# Editing a nanobody against a HicA family toxin

The target was a HicA family toxin from a type II toxin-antitoxin system of an unclassified Candidatus Micrarchaeota organism. The modelled site covered one side of a helix and the neighboring strands.

Target sequence: MGDKLPQISGRELIRVLGKIGIVPVAQRGSHVKLRGYYKEQLRYTTIPVHSNEDLPCGVIKAVLGDLGISRDEFFKLLE

Starting nanobody (VHH): QVQLQESGGGLVQPGGSLRLSCAASGTNVRRNFMGWYRQAPGKERELVASIFGDDFTIYAESVEGRFTISRDNVKNTLYLQMNSLKPEDTAMYYCRDQTRDSWGQGTQVTVSS

Predicted structure:
Amino acid sequence: MGDKLPQISGRELIRVLGKIGIVPVAQRGSHVKLRGYYKEQLRYTTIPVHSNEDLPCGVIKAVLGDLGISRDEFFKLLE
Amino acid sequence: QVQLQESGGGLVQPGGSLRLSCAASGTNVRRNFMGWYRQAPGKERELVASIFGDDFTIYAESVEGRFTISRDNVKNTLYLQMNSLKPEDTAMYYCRDQTRDSWGQGTQVTVSS
Repeated sequence: MGDKLPQISGRELIRVLGKIGIVPVAQRGSHVKLRGYYKEQLRYTTIPVHSNEDLPCGVIKAVLGDLGISRDEFFKLLE
Repeated sequence: QVQLQESGGGLVQPGGSLRLSCAASGTNVRRNFMGWYRQAPGKERELVASIFGDDFTIYAESVEGRFTISRDNVKNTLYLQMNSLKPEDTAMYYCRDQTRDSWGQGTQVTVSS
């Protein structure tokens, strides 16, 4: 894992993605589905939300991959 | 057909408060994913607050601690309580059903001394 990605909860990741218009649209149990346009393409992802627990690094990577968000772009969103 | 009607905007001095309302029909504010958005002059529309599930709420960092999103499931109405208002909160505020991607027409909030 290393220090490639920050420690961030599902709630915080949802808030950060809301900045670029990727917002919650449905939920099944602890999993929240998000939808929005990024780089002119309609994107979807799913984020598990467990209170304020930090997401596993692999989950963050999968979400960014689903959305086409690079690591550098993601760090800029966190600022 | 989803219809969303915002109200409660106005002119207020810095430090003041407003409560926005969004009356909804053709959708269920308890079941769907609802949000408040704002667009200031010359800026893109941004998420202010969202509510879904069992009152799971999300706030933009710039409004957290000052704004509160809530809903009345009996009246099928979404609310935004805005406290400690600042000039940078000046914007057109929109209610949105995020699930159906439906928008209200907006209500203007102006914070000016």

All structures and effects on binding described here came from a predictive model, and none was measured in a laboratory. Residues were numbered sequentially along each chain, without an antibody numbering scheme. Each step edited the best design so far, called the parent, and was compared with it.

## The loops facing the strands and helix

Step 1 changed Thr99 to Gly and Asp101 to Ile in the binder's CDR3. Thr99 had hydrogen-bonded to the backbone of target Val25 and, through its own backbone, to target Arg35, which Asp101 only grazed. The variant ranked level with the parent and was not kept. Gly99 just brushed Val25, and Ile101 had no lasting contact. Binder Arg96 came near the similarly charged Arg35, and binder Thr57 lost its bond to target Arg11. The threonine's hydrogen bonds at position 99 thus seemed dispensable.

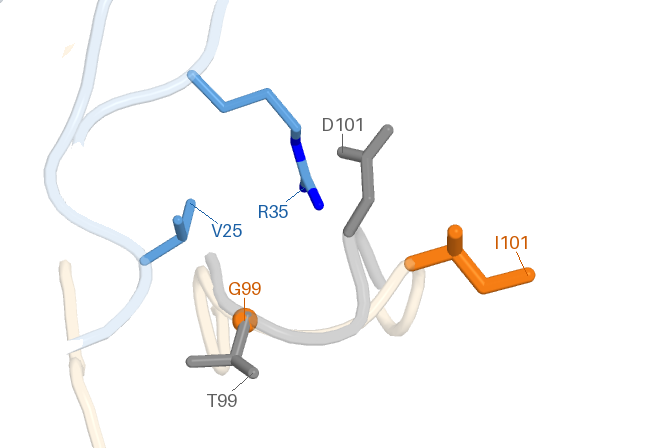
Thr99 to Gly and Asp101 to Ile near target Val25 and Arg35, with old side chains gray, new ones orange and target residues blue. These views use one predicted model apiece and draw its polar contacts as dashes; the text follows the consensus of the predictions, so the two can differ.

Step 2 changed Phe33 to Leu in CDR1 and Tyr59 to Asn in CDR2. Phe33 had lain along the target strand from Pro24 to Gln27, while Tyr59 grazed target Arg15. The variant ranked far worse and could not be placed reliably. Leucine may have covered the strand less well than a flat ring, although the two edits were not separated.

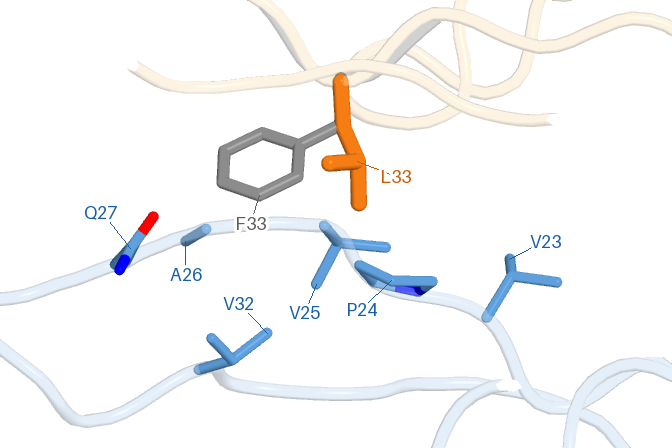
Phe33 to Leu, overlaid on the parent's pose, beside target Val23 to Gln27 and Val32.

Step 3 changed Phe56 to His, Thr57 to Ser and Ile58 to Val in CDR2. Phe56 had rested on target Arg11 and Val49, the Thr57 backbone had bonded to Arg11, and Ile58 had met target Ile14 and Arg15. The edits were predicted to be harmless but brought no gain, so the parent stayed. His56 retained Val49, Ser57 kept the backbone bond, and Val58 touched Arg11, Ile14 and Arg15. Binder Phe52 also reached Ile14. This stretch apparently tolerated somewhat smaller side chains.

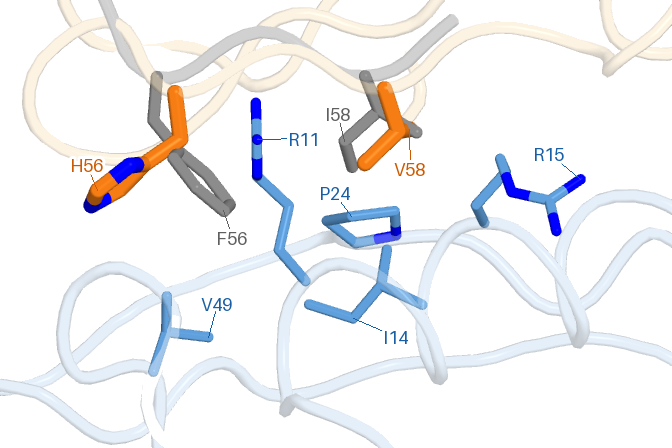
Ile58 to Val and Phe56 to His near target Arg11, Ile14, Arg15 and Val49.

Step 4 changed Gln98 to Met and Thr99 to Asn in CDR3. Gln98 had leaned on target Val23 and hydrogen-bonded to the backbone of target Pro24, as Thr99 did to that of Val25. Both bonded to Arg35 through their own backbones. The calculation strongly disfavored the pair and gave no dependable pose. Methionine lacks glutamine's amide, so losing the Pro24 bond was one plausible cause.

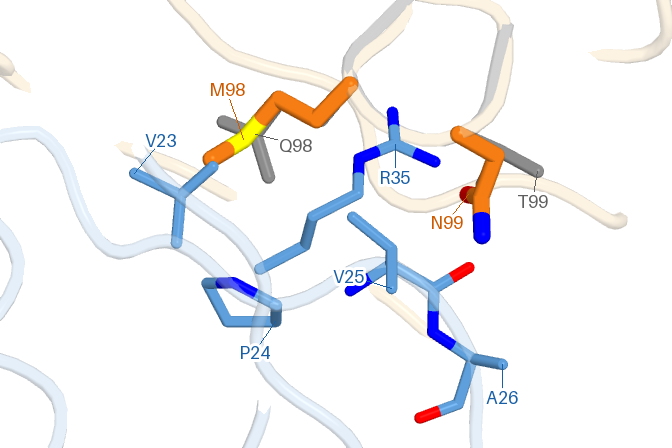
Gln98 to Met and Thr99 to Asn, overlaid on the parent's pose, beside target Val23 to Ala26 and Arg35.

Step 5 changed Phe52 to Asp and Phe56 to Ile in CDR2. Phe52 had covered target Pro24, Gln27 and Val32, and Phe56 had met Arg11 and Val49. This design ranked far worse, and its placement was uncertain. A small, charged aspartate probably suited that largely nonpolar patch poorly, since burying a charge strips it of water.

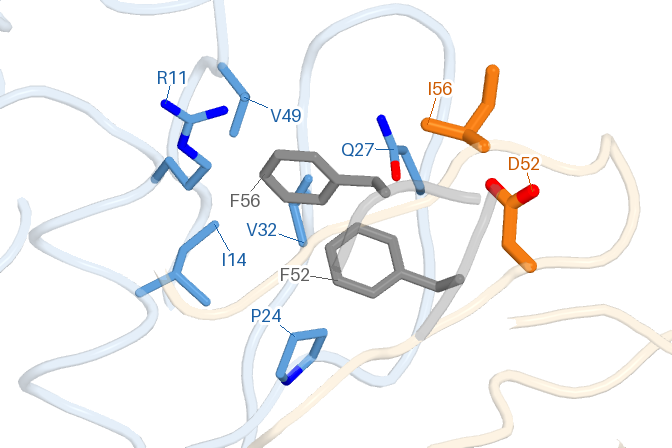
Phe52 to Asp and Phe56 to Ile near target Arg11, Pro24, Gln27, Val32 and Val49.

Step 6 changed Tyr59 to Phe, at the fringe of target Arg15, and Thr99 to Val, where threonine had bonded to Val25 and Arg35. The variant ranked better and became the parent. Phe59 remained peripheral, while Val99 pressed against Val25 and kept the backbone bond to Arg35. Valine resembles threonine in shape, and its nonpolar contact may have helped, though neither edit was tested alone.

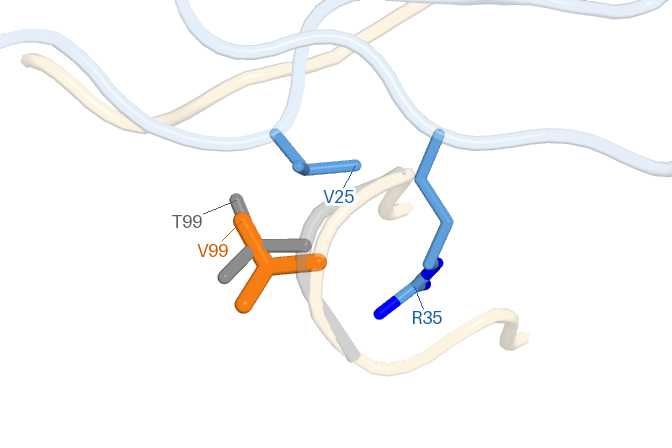
Thr99 to Val near target Val25 and Arg35.

## CDR1 and CDR3 along the target strand

Step 7 changed Phe33 to Val and Phe56 to Leu. In the new parent, Phe33 spanned target Pro24 to Gln27 and Phe56 rested on Arg11. The pair was predicted to be very harmful. Leu56 still met Arg11, but Val33 reached only Pro24 and Val25, suggesting that reduced coverage of the strand was the main cost.

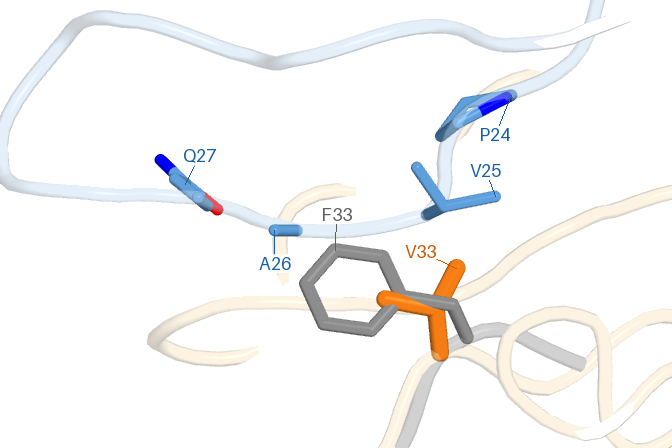
Phe33 to Val beside target Pro24, Val25, Ala26 and Gln27.

Step 8 changed Phe33 to Leu, Phe59 to Asn and Val99 to Ile. Phe33 had covered the target strand, Phe59 had skimmed Arg15, and Val99 had engaged Val25 and Arg35. The result ranked far below the parent, with no trustworthy pose. Leu33 and Asn59 had fared just as poorly in step 2, so little could be inferred about Ile99.

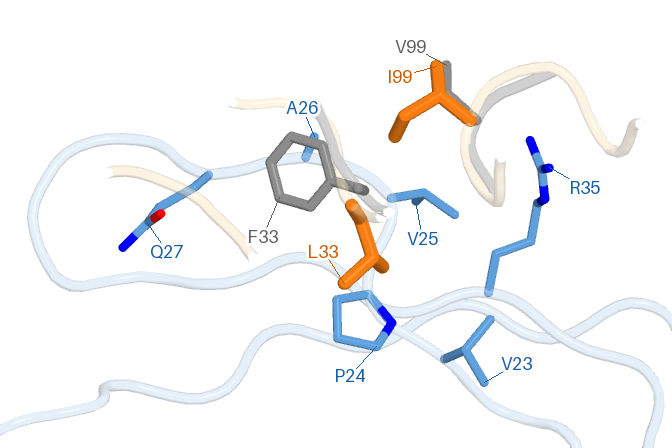
Phe33 to Leu and Val99 to Ile, overlaid on the parent's pose, near target Val23 to Gln27 and Arg35.

Step 9 changed Phe59 to Tyr beside target Arg15, along with Gln98 to Ala and Val99 to Ser, where the old residues had held target Val23 to Val25 and Arg35. The calculation heavily disfavored the set. Ala98 and Ser99 only brushed the strand, and Tyr59 made no stable contact. Binder Arg96 approached Arg35, and framework Glu61 lost its salt bridge to Arg15. Because glycine had been tolerated at position 99, removing Gln98 seemed the likelier cause.

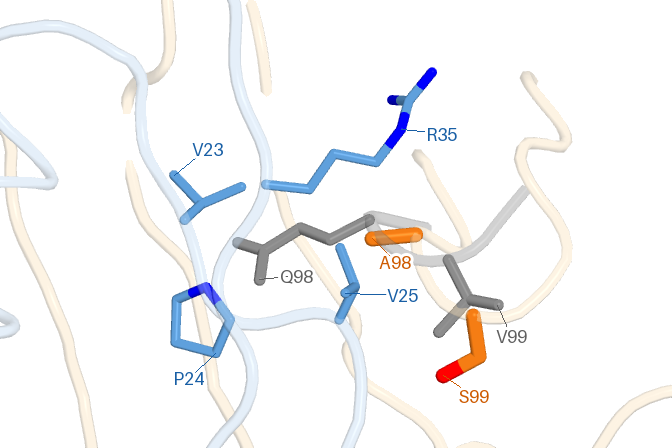
Gln98 to Ala and Val99 to Ser near target Val23, Pro24, Val25 and Arg35.

## CDR2 at the helix, and the neighboring loops

Step 10 changed Phe33 to Tyr on the strand, Ile58 to Asn and Phe59 to Lys. Ile58 had nestled against target Arg11, Ile14 and Arg15, with Phe59 at the edge of Arg15. The variant ranked far worse and had no reliable placement. Polar asparagine may have been a poor match for Ile14 and the arginines' hydrocarbon stems, and lysine could have been repelled by their charges.

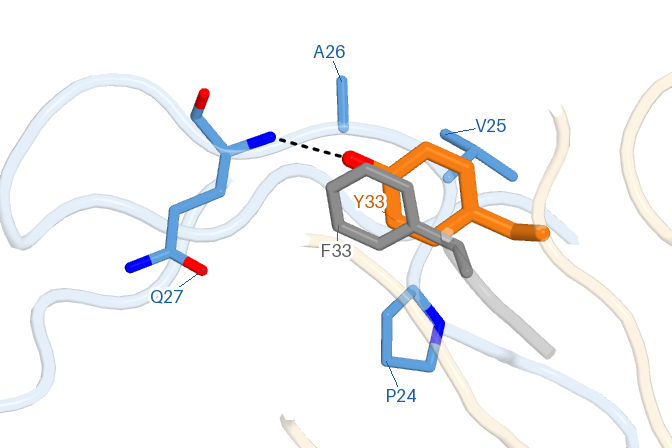
Phe33 to Tyr beside target Pro24 to Gln27.

Step 11 changed Ser50 to Pro, Ile58 to Tyr and Phe59 to Arg. Ser50 had no regular target contact, Ile58 sat against the helix, and Phe59 grazed it. Together the edits were predicted to be very harmful. Pro50 stayed out of contact, Tyr58 touched only Arg11, and the Arg59 backbone bonded to Arg11. The Phe56 contact with Arg11 and the Glu61 salt bridge disappeared. Tyrosine may have been too bulky, or proline may have distorted CDR2.

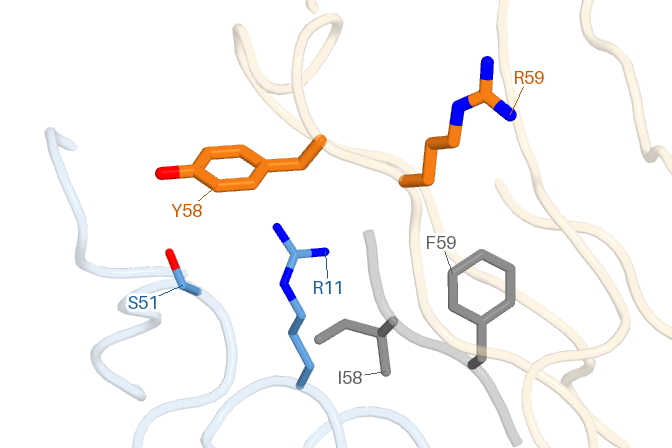
Ile58 to Tyr and Phe59 to Arg near target Arg11 and Ser51, with the parent overlaid on the new pose.

Step 12 changed Ile58 to Phe and Phe59 to Tyr at the helix, and Gln98 to Val, where glutamine had met target Val23, Pro24 and Arg35. The design ranked far worse, and the model could not position it with confidence. Crowding at position 58 and loss of the amide at position 98 were both possible reasons.

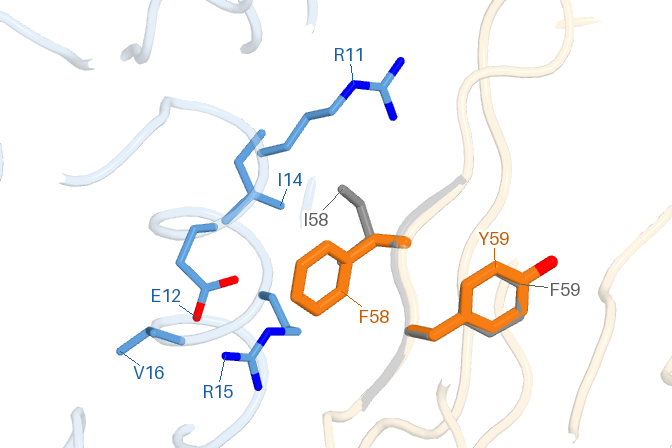
Ile58 to Phe and Phe59 to Tyr, overlaid on the parent's pose, near target Arg11, Ile14 and Arg15.

Step 13 changed Phe59 to Leu and Gln98 to Met, replacing a light contact with target Arg15 and the side chain bonded to Pro24. The calculation strongly disfavored this variant, leaving its pose unresolved. As in step 4, methionine offered similar length without a hydrogen bond donor, which again pointed toward the amide.

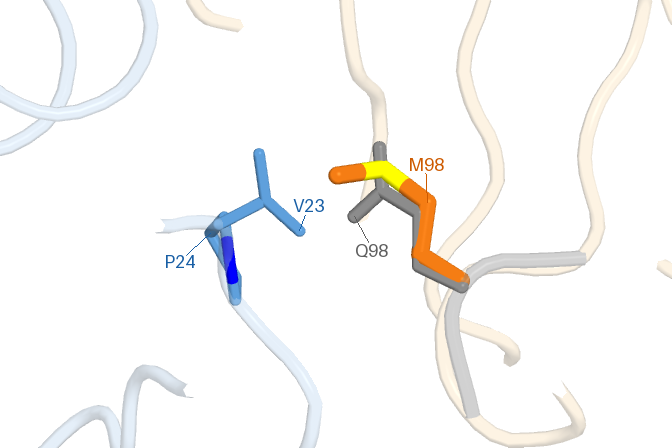
Gln98 to Met, overlaid on the parent's pose, beside target Val23 and Pro24.

Step 14 changed Phe56 to Gly and Thr57 to Ser. Both had touched target Arg11, one through its ring and the other through its backbone. The edits were predicted to be helpful and were carried forward. Gly56 hardly reached Arg11, Ser57 preserved the hydrogen bond, and binder Phe52 gained contact with Ile14. Glycine may have let the loop settle differently, but the same Ile14 contact had appeared without benefit in step 3, so contacts alone did not explain the gain.

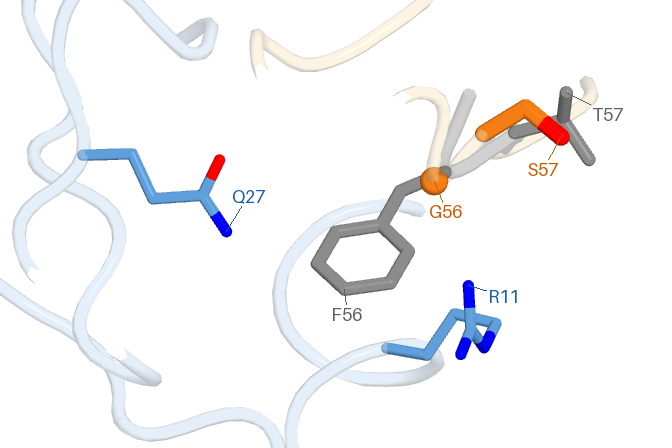
Phe56 to Gly and Thr57 to Ser near target Arg11 and Gln27.

## The surface around target Pro24

Step 15 changed Phe33 to Tyr, Ile58 to Leu and Gln98 to Asn. Phe33 had covered target Pro24 to Gln27, Ile58 had met Arg11, Ile14 and Arg15, and Gln98 had engaged Val23, Pro24 and Arg35. The variant ranked far worse. Tyr33 kept the strand contacts and added a bond to the Gln27 backbone. However, Leu58 left the arginines to lie on Ile14 and Pro24, binder Phe52 lost Ile14, and Asn98 lacked the Pro24 bond. Branching at position 58 and reach at position 98 may therefore have mattered even among chemically similar residues.

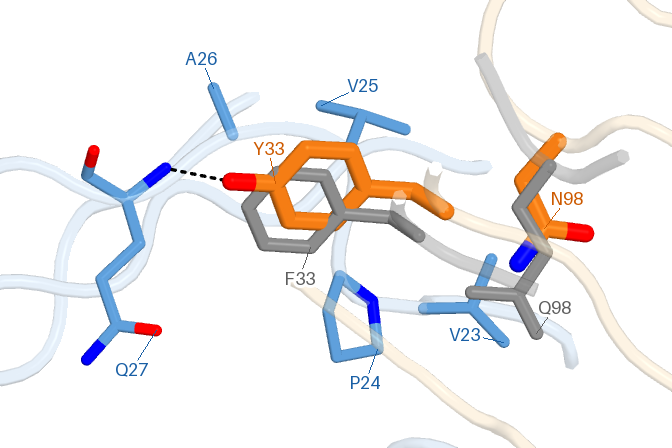
Phe33 to Tyr and Gln98 to Asn beside target Val23 to Gln27.

Step 16 changed Asn28 to Thr in CDR1, Phe52 to Trp and Phe59 to Leu. Asn28 had no persistent contact, Phe52 had covered target Ile14, Pro24 and Val32, and Phe59 had grazed Arg15. Favored by the calculation, this variant became the parent. Trp52 met the same patch, Thr28 and Leu59 remained peripheral, and binder Ile58 lost contact with Ile14. The larger ring may have filled the patch better, though it gained no partners and was not tested alone. The acceptance of Leu59 also suggested that Met98 had been the problem in step 13.

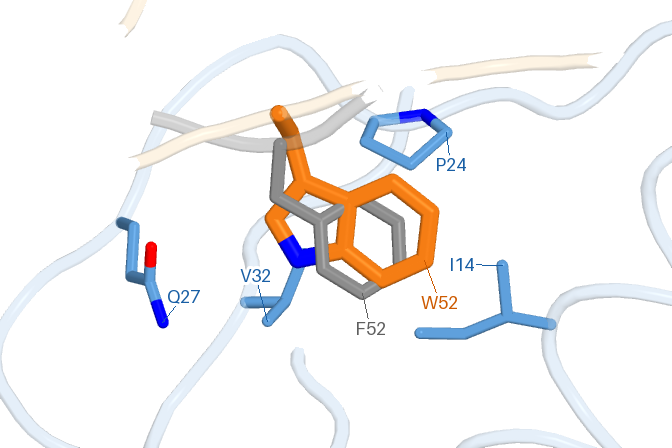
Phe52 to Trp near target Ile14, Pro24, Gln27 and Val32.

Step 17 changed Phe33 to Leu, Ser57 to Thr and Leu59 to Thr. The old residues had respectively covered the target strand, bonded to Arg11 and brushed Arg15. The set was predicted to be very harmful, and no credible pose emerged. Threonine had served at position 57 in earlier parents and position 59 made little contact, so losing the Phe33 ring was the likeliest cause.

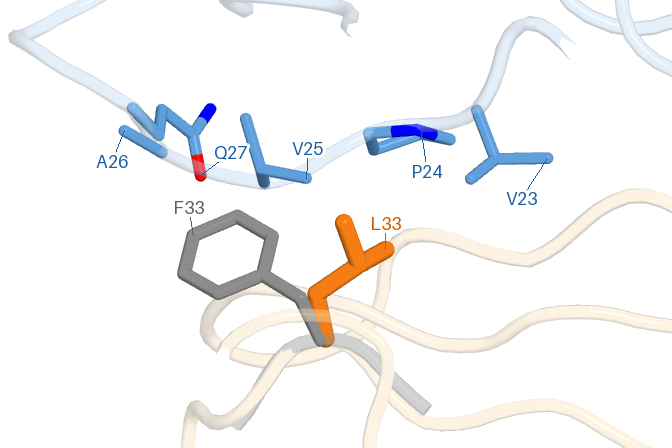
Phe33 to Leu, overlaid on the parent's pose, beside target Val23 to Gln27.

## The whole interface

The best design came from step 16. It ranked far better than the start, and its interface was predicted with confidence. It carried Asn28 to Thr, Phe52 to Trp, Phe56 to Gly, Thr57 to Ser, Tyr59 to Leu and Thr99 to Val.

Final sequence: QVQLQESGGGLVQPGGSLRLSCAASGTTVRRNFMGWYRQAPGKERELVASIWGDDGSILAESVEGRFTISRDNVKNTLYLQMNSLKPEDTAMYYCRDQVRDSWGQGTQVTVSS

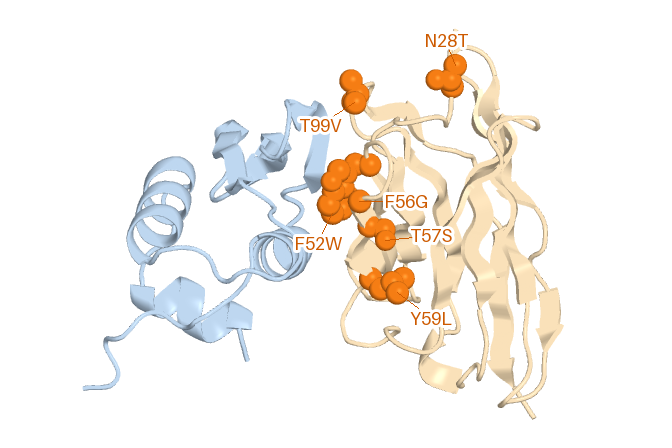
The final complex, with the target pale blue, the binder pale orange and side chains differing from the start as orange spheres.

Edits always came in groups, so the preferences at single positions remained inferences. Along the target strand, the predictions favored a flat ring, binder Phe33, across Pro24 to Gln27, and Gln98, whose amide could reach the Pro24 backbone. Beside it they favored a small nonpolar Val99 against target Val25, with the backbones of both CDR3 residues bonded to Arg35.

Toward the helix, they favored a large aromatic at binder position 52 over target Ile14, Pro24 and Val32, small residues at 56 and 57, and a compact, beta-branched nonpolar residue at 58. In the final model, framework Leu47 rested on target Gly18, and Glu64 supplied the salt bridge to Arg15 first made by Glu61.

The calculation disfavored every design that replaced Phe33 or Gln98, put aspartate at 52, or put an aromatic, asparagine or leucine at 58. Position 59 accepted tyrosine, phenylalanine and leucine, while small polar or positively charged residues there appeared only in designs that ranked far worse.